Substitutions in a nanobody against a YozE SAM-like domain-containing protein

The target is a YozE SAM-like domain-containing protein from Streptomyces.

Target sequence: MNDTADFTRWLKSHTDELNRLGSFARAVANDPHWPAAATVETYREYLEGRGAAPEVIDTLRQAWNEFQHQPHSH

Starting nanobody, numbered sequentially rather than by an antibody scheme: EVQLVESGGGVVQPGGSLRLSCAASGFTISDHIMYWYRQAAGIERELIASISSSGRTKYVDSVKGRFTISRDNSENTMYLQMNSLRAEDTGLYYCAAEVSFGSRNLYQGPFHYWGQGTLVTVSS

Predicted starting complex, target first:
């Protein structure tokens, strides 16, 4: 149970959503260089290194908060 | 050049109807996820309706049953039919298009392109 939960897996379960979280999930799903399971700081540094727009960084922060405050289910 | 131009806003009484249009140029709307947002004074923009490239639609609870998103691909135009309008529907209505994800610039621009908005006022 705990060993299967991570942010990237959770995020990619949202690729069918027709909203901003879904937009981010779809972008990540199309990124072969997205970091392996990591902290939000590592993801933010990665996105900043890719030249991410402020909207993208804000979306990461909101998504991470949502991930941290939801039951993890598969 | 990508452009989205909203129209059809106006003043209407509670219970009335309006149809908003979003004319797109510079891309083909049926290839993209398209959105309607609204913004009341002093509030952040809120997503209200979406239509996927395959035609699947989603609505927020506050507009379900009253608003219908649709598109006319031959006119490259998206619509929002708004029925049973209420005072809380007052706001600036924006259309938006999701950026394509085949580009090397996955993260460097906004997720959405935005129109300038059309004002809807519901008052008695």
């Amino acid at each position: 149970m705990n060993d299967t939960a991570d942010f990237t897996r959770w995020l990619k379960s949202h690729t069918d959503e027709l909203n901003r979280l879904g937009s981010f999930a779809r972008a990540v799903a199309n990124d072969p260089h997205w970091p392996a399971a990591a902290t939000v700081e590592t993801y933010r540094e990665y996105l900043e290194g890719r030249g991410a727009a402020p909207e993208v960084i804000d979306t990461l922060r909101q998504a991470w908060n949502e991930f941290q405050h939801q039951p993890h289910s598969h | 050049e990508v452009q989205l131009v909203e129209s059809g806003g106006g003043v209407v009484q509670p219970g009335g109807s309006l149809r908003l249009s979003c004319a797109a140029s510079g891309f083909t709307i049926s290839d993209h996820i398209m959105y309607w947002y609204r913004q009341a004074a002093g509030i952040e923009r809120e997503l209200i309706a979406s239509i996927s490239s395959s035609g699947r639609t989603k609505y927020v609870d506050s507009v379900k049953g009253r608003f219908t998103i649709s598109r006319d691909n031959s006119e490259n135009t998206m619509y929002l039919q708004m029925n049973s309008l209420r005072a809380e529907d007052t706001g600036l209505y924006y259309c938006a298009a999701e950026v394509s994800f085949g580009s090397r610039n996955l993260y460097q621009g906004p997720f959405h392109y935005w129109g300038q908005g059309t004002l809807v006022t519901v008052s008695s």

Every structure and outcome here is computed, and none is measured.

The first mutant places P110D and H112D in the nanobody's CDR3 loop, and it is dropped because it is predicted to bind far worse than the start. Originally, P110 grazes target A53 and E55, and H112 forms a hydrogen bond with target S23. The mutant has no reliable bound structure. Added negative charge near target E55 could be a burden, but neither substitution can be singled out.

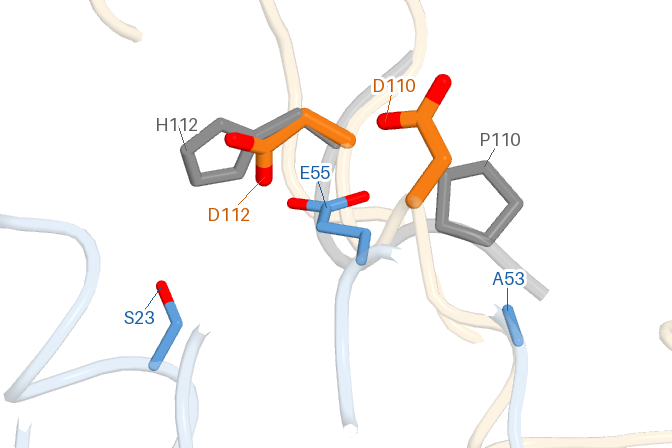
P110D and H112D overlaid on the earlier pose, with old side chains in gray, new ones in orange, and target S23, A53 and E55 in blue. Here and below, any dashes link polar atoms that lie close in one sampled model; the text follows the consensus of the predictions, so the two can differ.

Relative to the parent sequence, still the starting design, S50K with Y107Q greatly weakens the predicted association. In CDR2, S50 rests against target L18 and hydrogen-bonds to its backbone. In CDR3, Y107 lies among target A27, W34, L47, R50, A52 and V56, with hydrogen bonds to D31 and the A53 backbone. The mutant cannot be placed with confidence. Glutamine lacks the ring's broad surface and lysine may crowd the serine's site, so either could hurt.

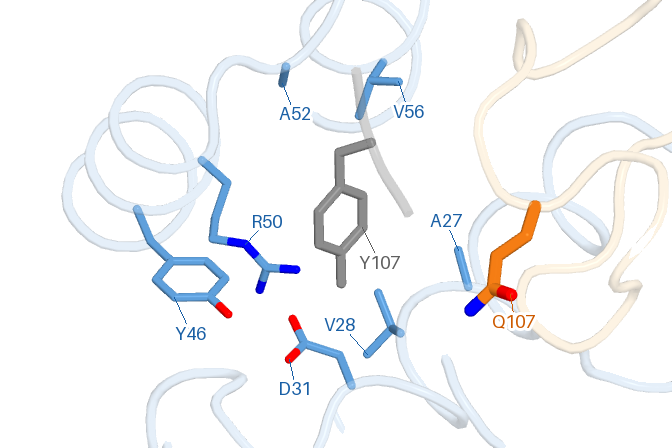
Y107Q overlaid on the earlier pose, with target A27, D31, Y46, R50 and V56.

With F101H and P110D, both in CDR3, the binder is predicted to be tighter than the parent sequence, and both are carried forward. F101 leaned on target A27, whereas H101 touches and hydrogen-bonds to target N30. D110 replaces proline's glancing contacts with a salt bridge to target R20 and contact with E55. Both new side chains find polar partners, which may explain the gain. Aspartate is evidently tolerable at 110, which shifts suspicion in the first mutant toward H112D.

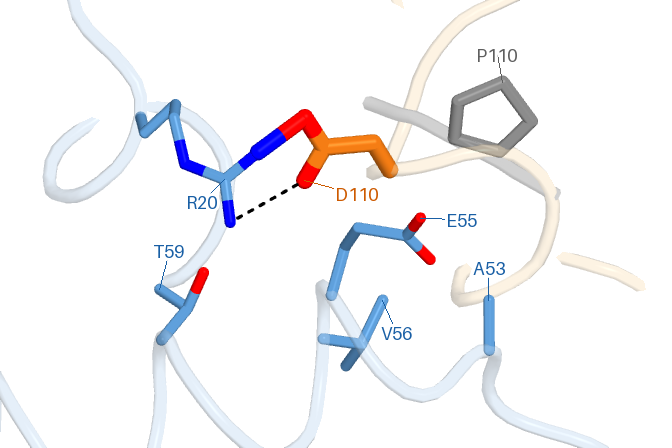
P110D with target R20, A53, E55, V56 and T59.

The outcome of I33N with Y107N is a predicted loss of binding. In CDR1, I33 touches target L18 and R26, while asparagine reaches only L18. At 107, asparagine gives up tyrosine's extensive packing and its hydrogen bond to target D31, and merely brushes R50. Binder D110 also loses its salt bridge. Small polar side chains probably cover too little of these surfaces.

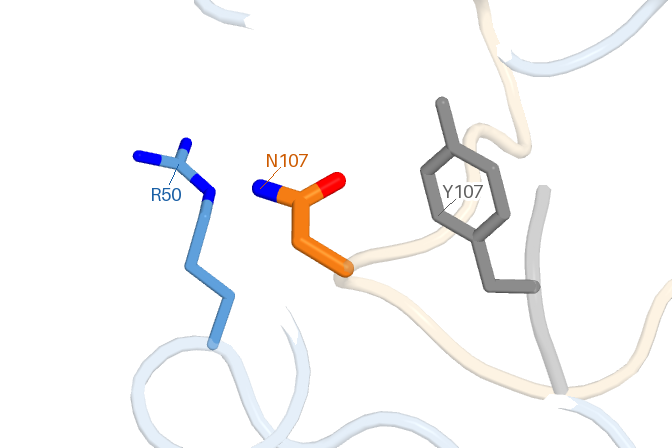
Y107N beside target R50, with the earlier binder overlaid on the new pose.

For E98L with L106P in CDR3, the computed binding verdict is strongly unfavorable. E98 hydrogen-bonds to target S23 and forms a salt bridge with R26, and a leucine side chain can do neither. L106 lies against target D31, and proline there may restrict the loop just before Y107. These explanations remain inferences, since the mutant yields no dependable pose.

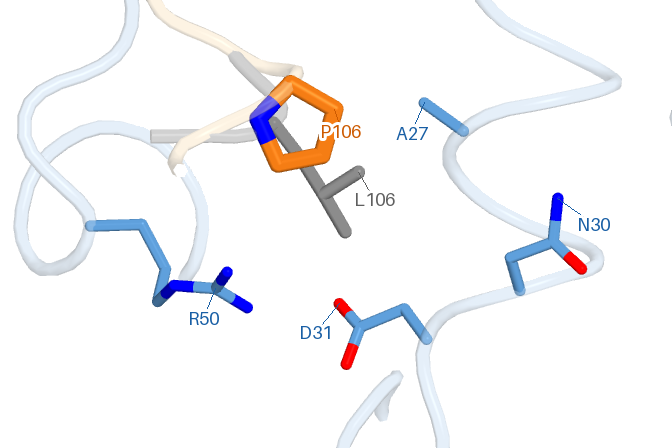
L106P with target A27, N30, D31 and R50.

With S50R and S52M in CDR2, predicted binding goes down sharply. Both serines sit against target L18. R50 keeps that contact and hydrogen-bonds to the backbone of target D16 instead of L18, but brings its positive charge close to target R26. M52 finds no lasting partner, and binder Y35 loses its hydrogen bond to target S23. Repulsion and extra bulk plausibly unsettle a patch suited to small residues.

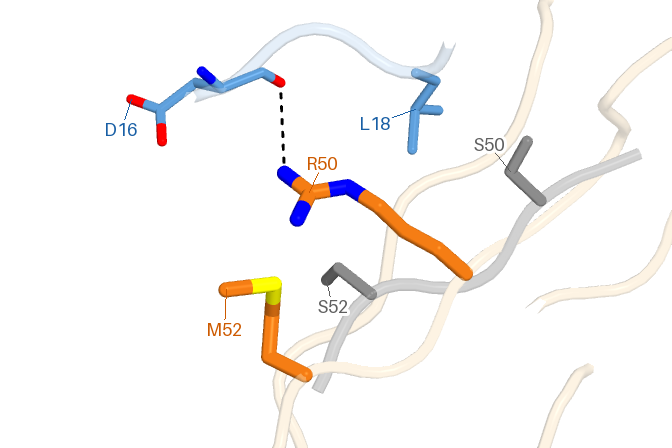
S50R and S52M with target D16 and L18.

The mutant carrying R56V and Y107T is set aside, as it is expected to bind worse. In CDR2, R56 hydrogen-bonds to the backbone of target D16 and lies along L18, while valine only skims L18. T107 retains just the contact with target R50. Binder H101 gains contacts with target R26 and A27, but these apparently cannot make up for the shortened side chains.

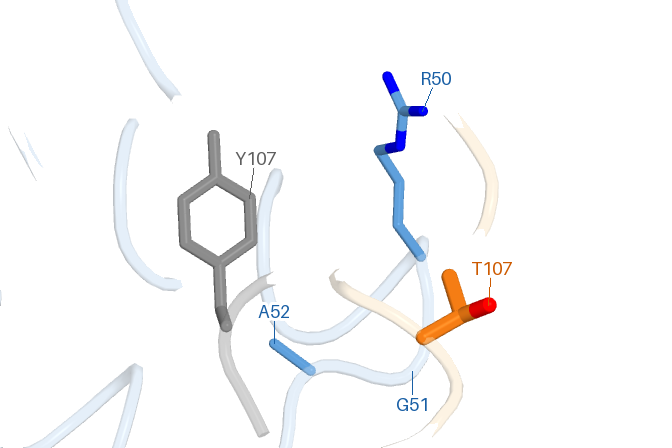
Y107T with target R50, G51 and A52, the earlier binder overlaid on the new pose.

Relative to the parent sequence, I33W with R56M weakens the modelled association. W33 keeps isoleucine's contacts and extends to target D16 and E17. M56 still touches target L18 but loses the hydrogen bond to the D16 backbone. Nearby, binder S50 loses its hydrogen bond to target L18, and binder S52 loses contact with it. The added nonpolar surface seems a poor trade for those interactions.

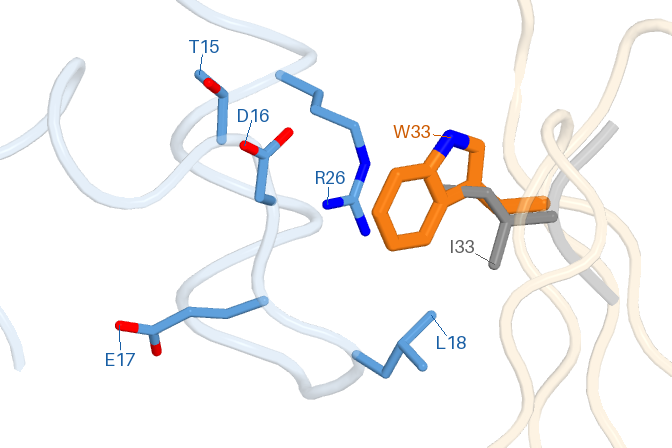
I33W with target T15, D16, E17, L18 and R26.

With H32R in CDR1 and R104P in CDR3, the binder is predicted to be tighter, and both join the parent sequence. Position 32 has no persistent target contact before or after, and proline removes R104's faint contact with target R50. Elsewhere, binder D110 gains contact with target V56 but nears the like-charged E55, and some CDR3 packing disappears. The contacts do not explain the gain. Proline might steady the loop, but that is conjecture.

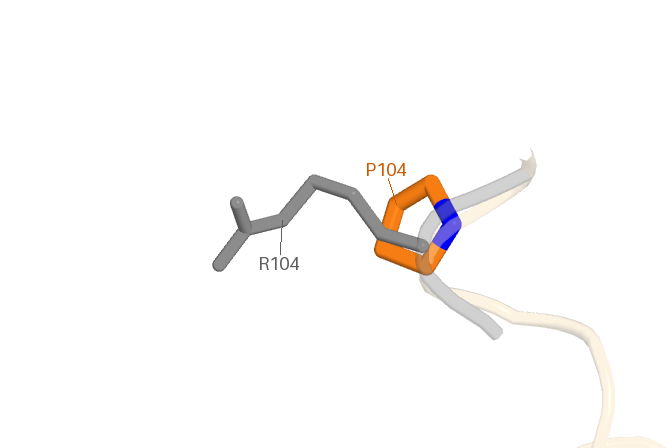
R104P, with no target residue near enough to be drawn.

The outcome of Y107W with H112D is a loss of predicted binding. Tryptophan keeps the hydrogen bond to target D31 and adds contacts with F24, V28, W34 and V56. H112, by now only brushing target S23, becomes an aspartate that forms a salt bridge with target R20. Binder K58 and Q108 lose contact with target L18 and G51, respectively, yet the contacts offer no clear reason for the result. A richer-looking interface need not be a better one.

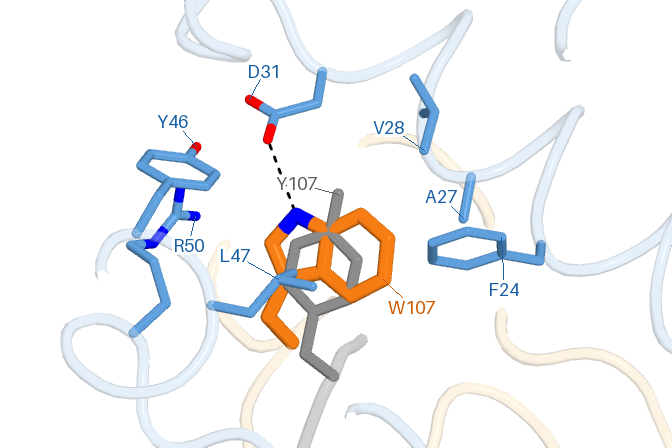
Y107W with target F24, A27, V28, D31, Y46, L47 and R50.

For S50R with E98Y, the predicted binding verdict is heavily unfavorable. No trustworthy pose emerges, so only the old contacts offer clues. Neutral tyrosine cannot replace the salt bridge from E98 to target R26, and arginine again displaces the small serine beside target L18. Every mutant so far that removes E98 or puts a long, basic residue at 50 fares much worse, though each carries another substitution.

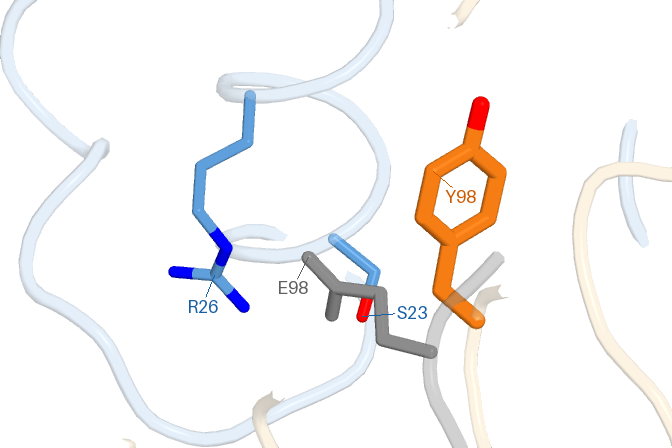
E98Y overlaid on the earlier pose, with target S23 and R26.

With H101W and F111M in CDR3, computed binding goes down. In the parent sequence, H101 touches target R26 and N30, while the larger tryptophan touches only N30. F111 rests on target S23, F24, A27 and V56, and methionine keeps all but A27. A flat ring may fit this helical surface better than a flexible chain, although the loss could equally come from position 101.

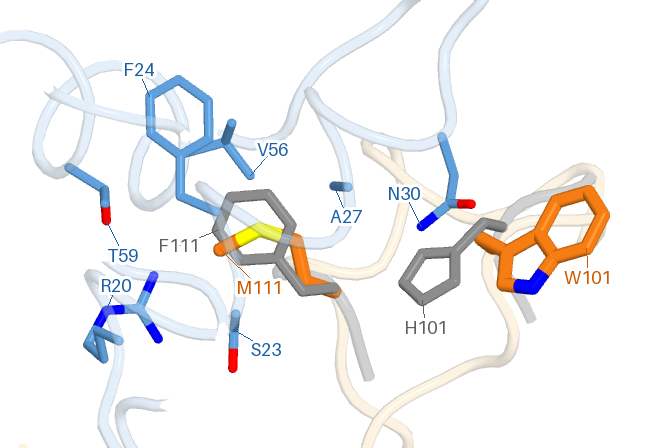
F111M and H101W with target S23, F24, A27, N30 and V56.

The mutant with L106D and D110E is dropped, since it is predicted to bind worse. L106 now rests on target A27, a small nonpolar residue that aspartate hardly reaches. Glutamate at 110 loses the salt bridge to target R20 while staying near the negative E55. Even a conservative substitution can thus remove an attraction and leave a repulsion, which may contribute to this result.

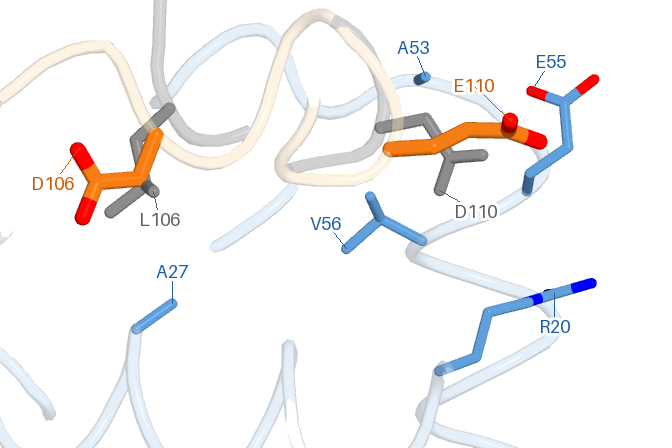
D110E and L106D with target R20, A27, A53, E55 and V56.

Relative to the parent sequence, Y35N with Y107W strengthens the predicted association, and both are kept. In CDR1, Y35 hydrogen-bonded to target S23 and R26, whereas N35 scarcely meets S23. W107 preserves tyrosine's hydrogen bonds to target D31 and the A53 backbone, and spreads onto F24, V28, W34 and V56. The larger ring plausibly fills this mostly nonpolar site better. However, Y107W lost ground when paired with H112D, so its companion matters, and no mutant tests it alone.

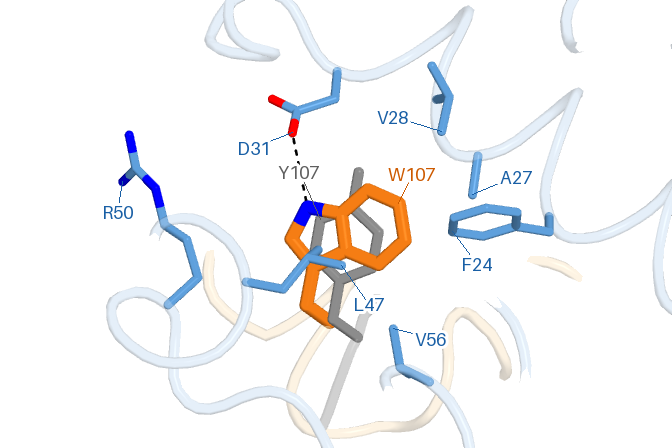
Y107W with target F24, A27, V28, D31, L47, R50 and V56.

With S52G in CDR2 and V99L in CDR3, the binder is expected to be looser than the parent sequence. Glycine reduces serine's contact with target L18 to a graze, and leucine loses valine's marginal contact with target N30. Since methionine at 52 also lost hold of target L18, serine may be about the size this spot accommodates.

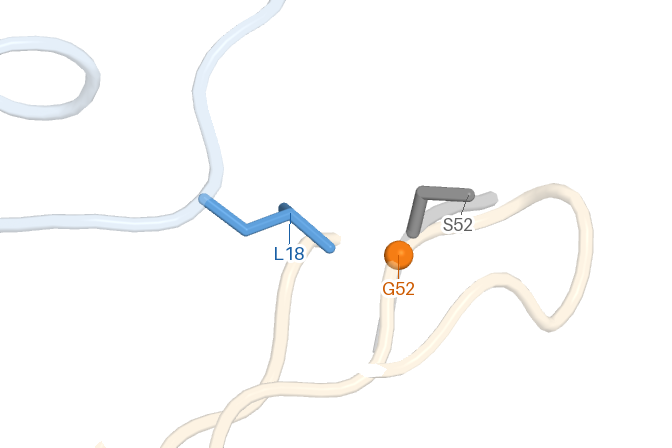
S52G beside target L18.

The outcome of T57I with D110Y is a modelled loss of binding. Position 57 in CDR2 only skims target L18 with either side chain. Y110 lies against target E55 and V56 but gives up the salt bridge to R20, and binder Y37 and F111 lose their contacts with that arginine too. Releasing target R20 probably costs more than is gained by removing the repulsion with E55.

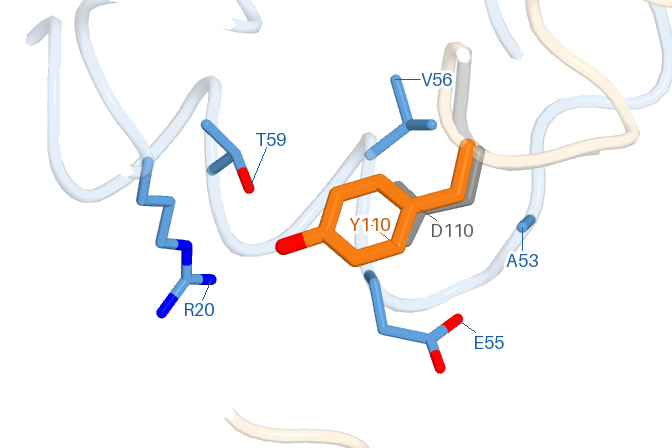
D110Y with target R20, A53, E55, V56 and T59.

The best design carries H32R, Y35N, F101H, R104P, Y107W and P110D. It is predicted to bind far better than the start, with a confidently modelled interface.

Final sequence: EVQLVESGGGVVQPGGSLRLSCAASGFTISDRIMNWYRQAAGIERELIASISSSGRTKYVDSVKGRFTISRDNSENTMYLQMNSLRAEDTGLYYCAAEVSHGSPNLWQGDFHYWGQGTLVTVSS

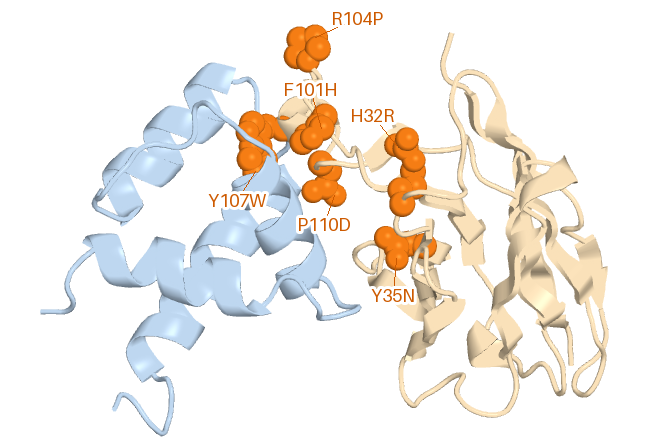
The final complex, with the target in pale blue, the binder in pale orange, and side chains that differ from the start as orange spheres.

Against this target, the predictions favor a large aromatic residue at binder position 107 that covers the site around target F24, A27, W34 and L47 while hydrogen-bonding to D31, with F111 covering the adjoining helical surface. They favor acids placed to meet the target's arginines: binder E98 for target R26, and binder D110, supported by framework Y37, for target R20. Around target L18, they favor binder I33, small serines at 50 and 52, and the long side chains of R56 and K58, with R56 also hydrogen-bonding to the target D16 backbone.

The predictions disfavor mutants with smaller polar residues at 107, bulky ones at 50 or 52, loss of the acid at 98, replacement of the aspartate at 110, or an aspartate at 112. Because all substitutions come in pairs, each of these preferences is an inference from combined changes.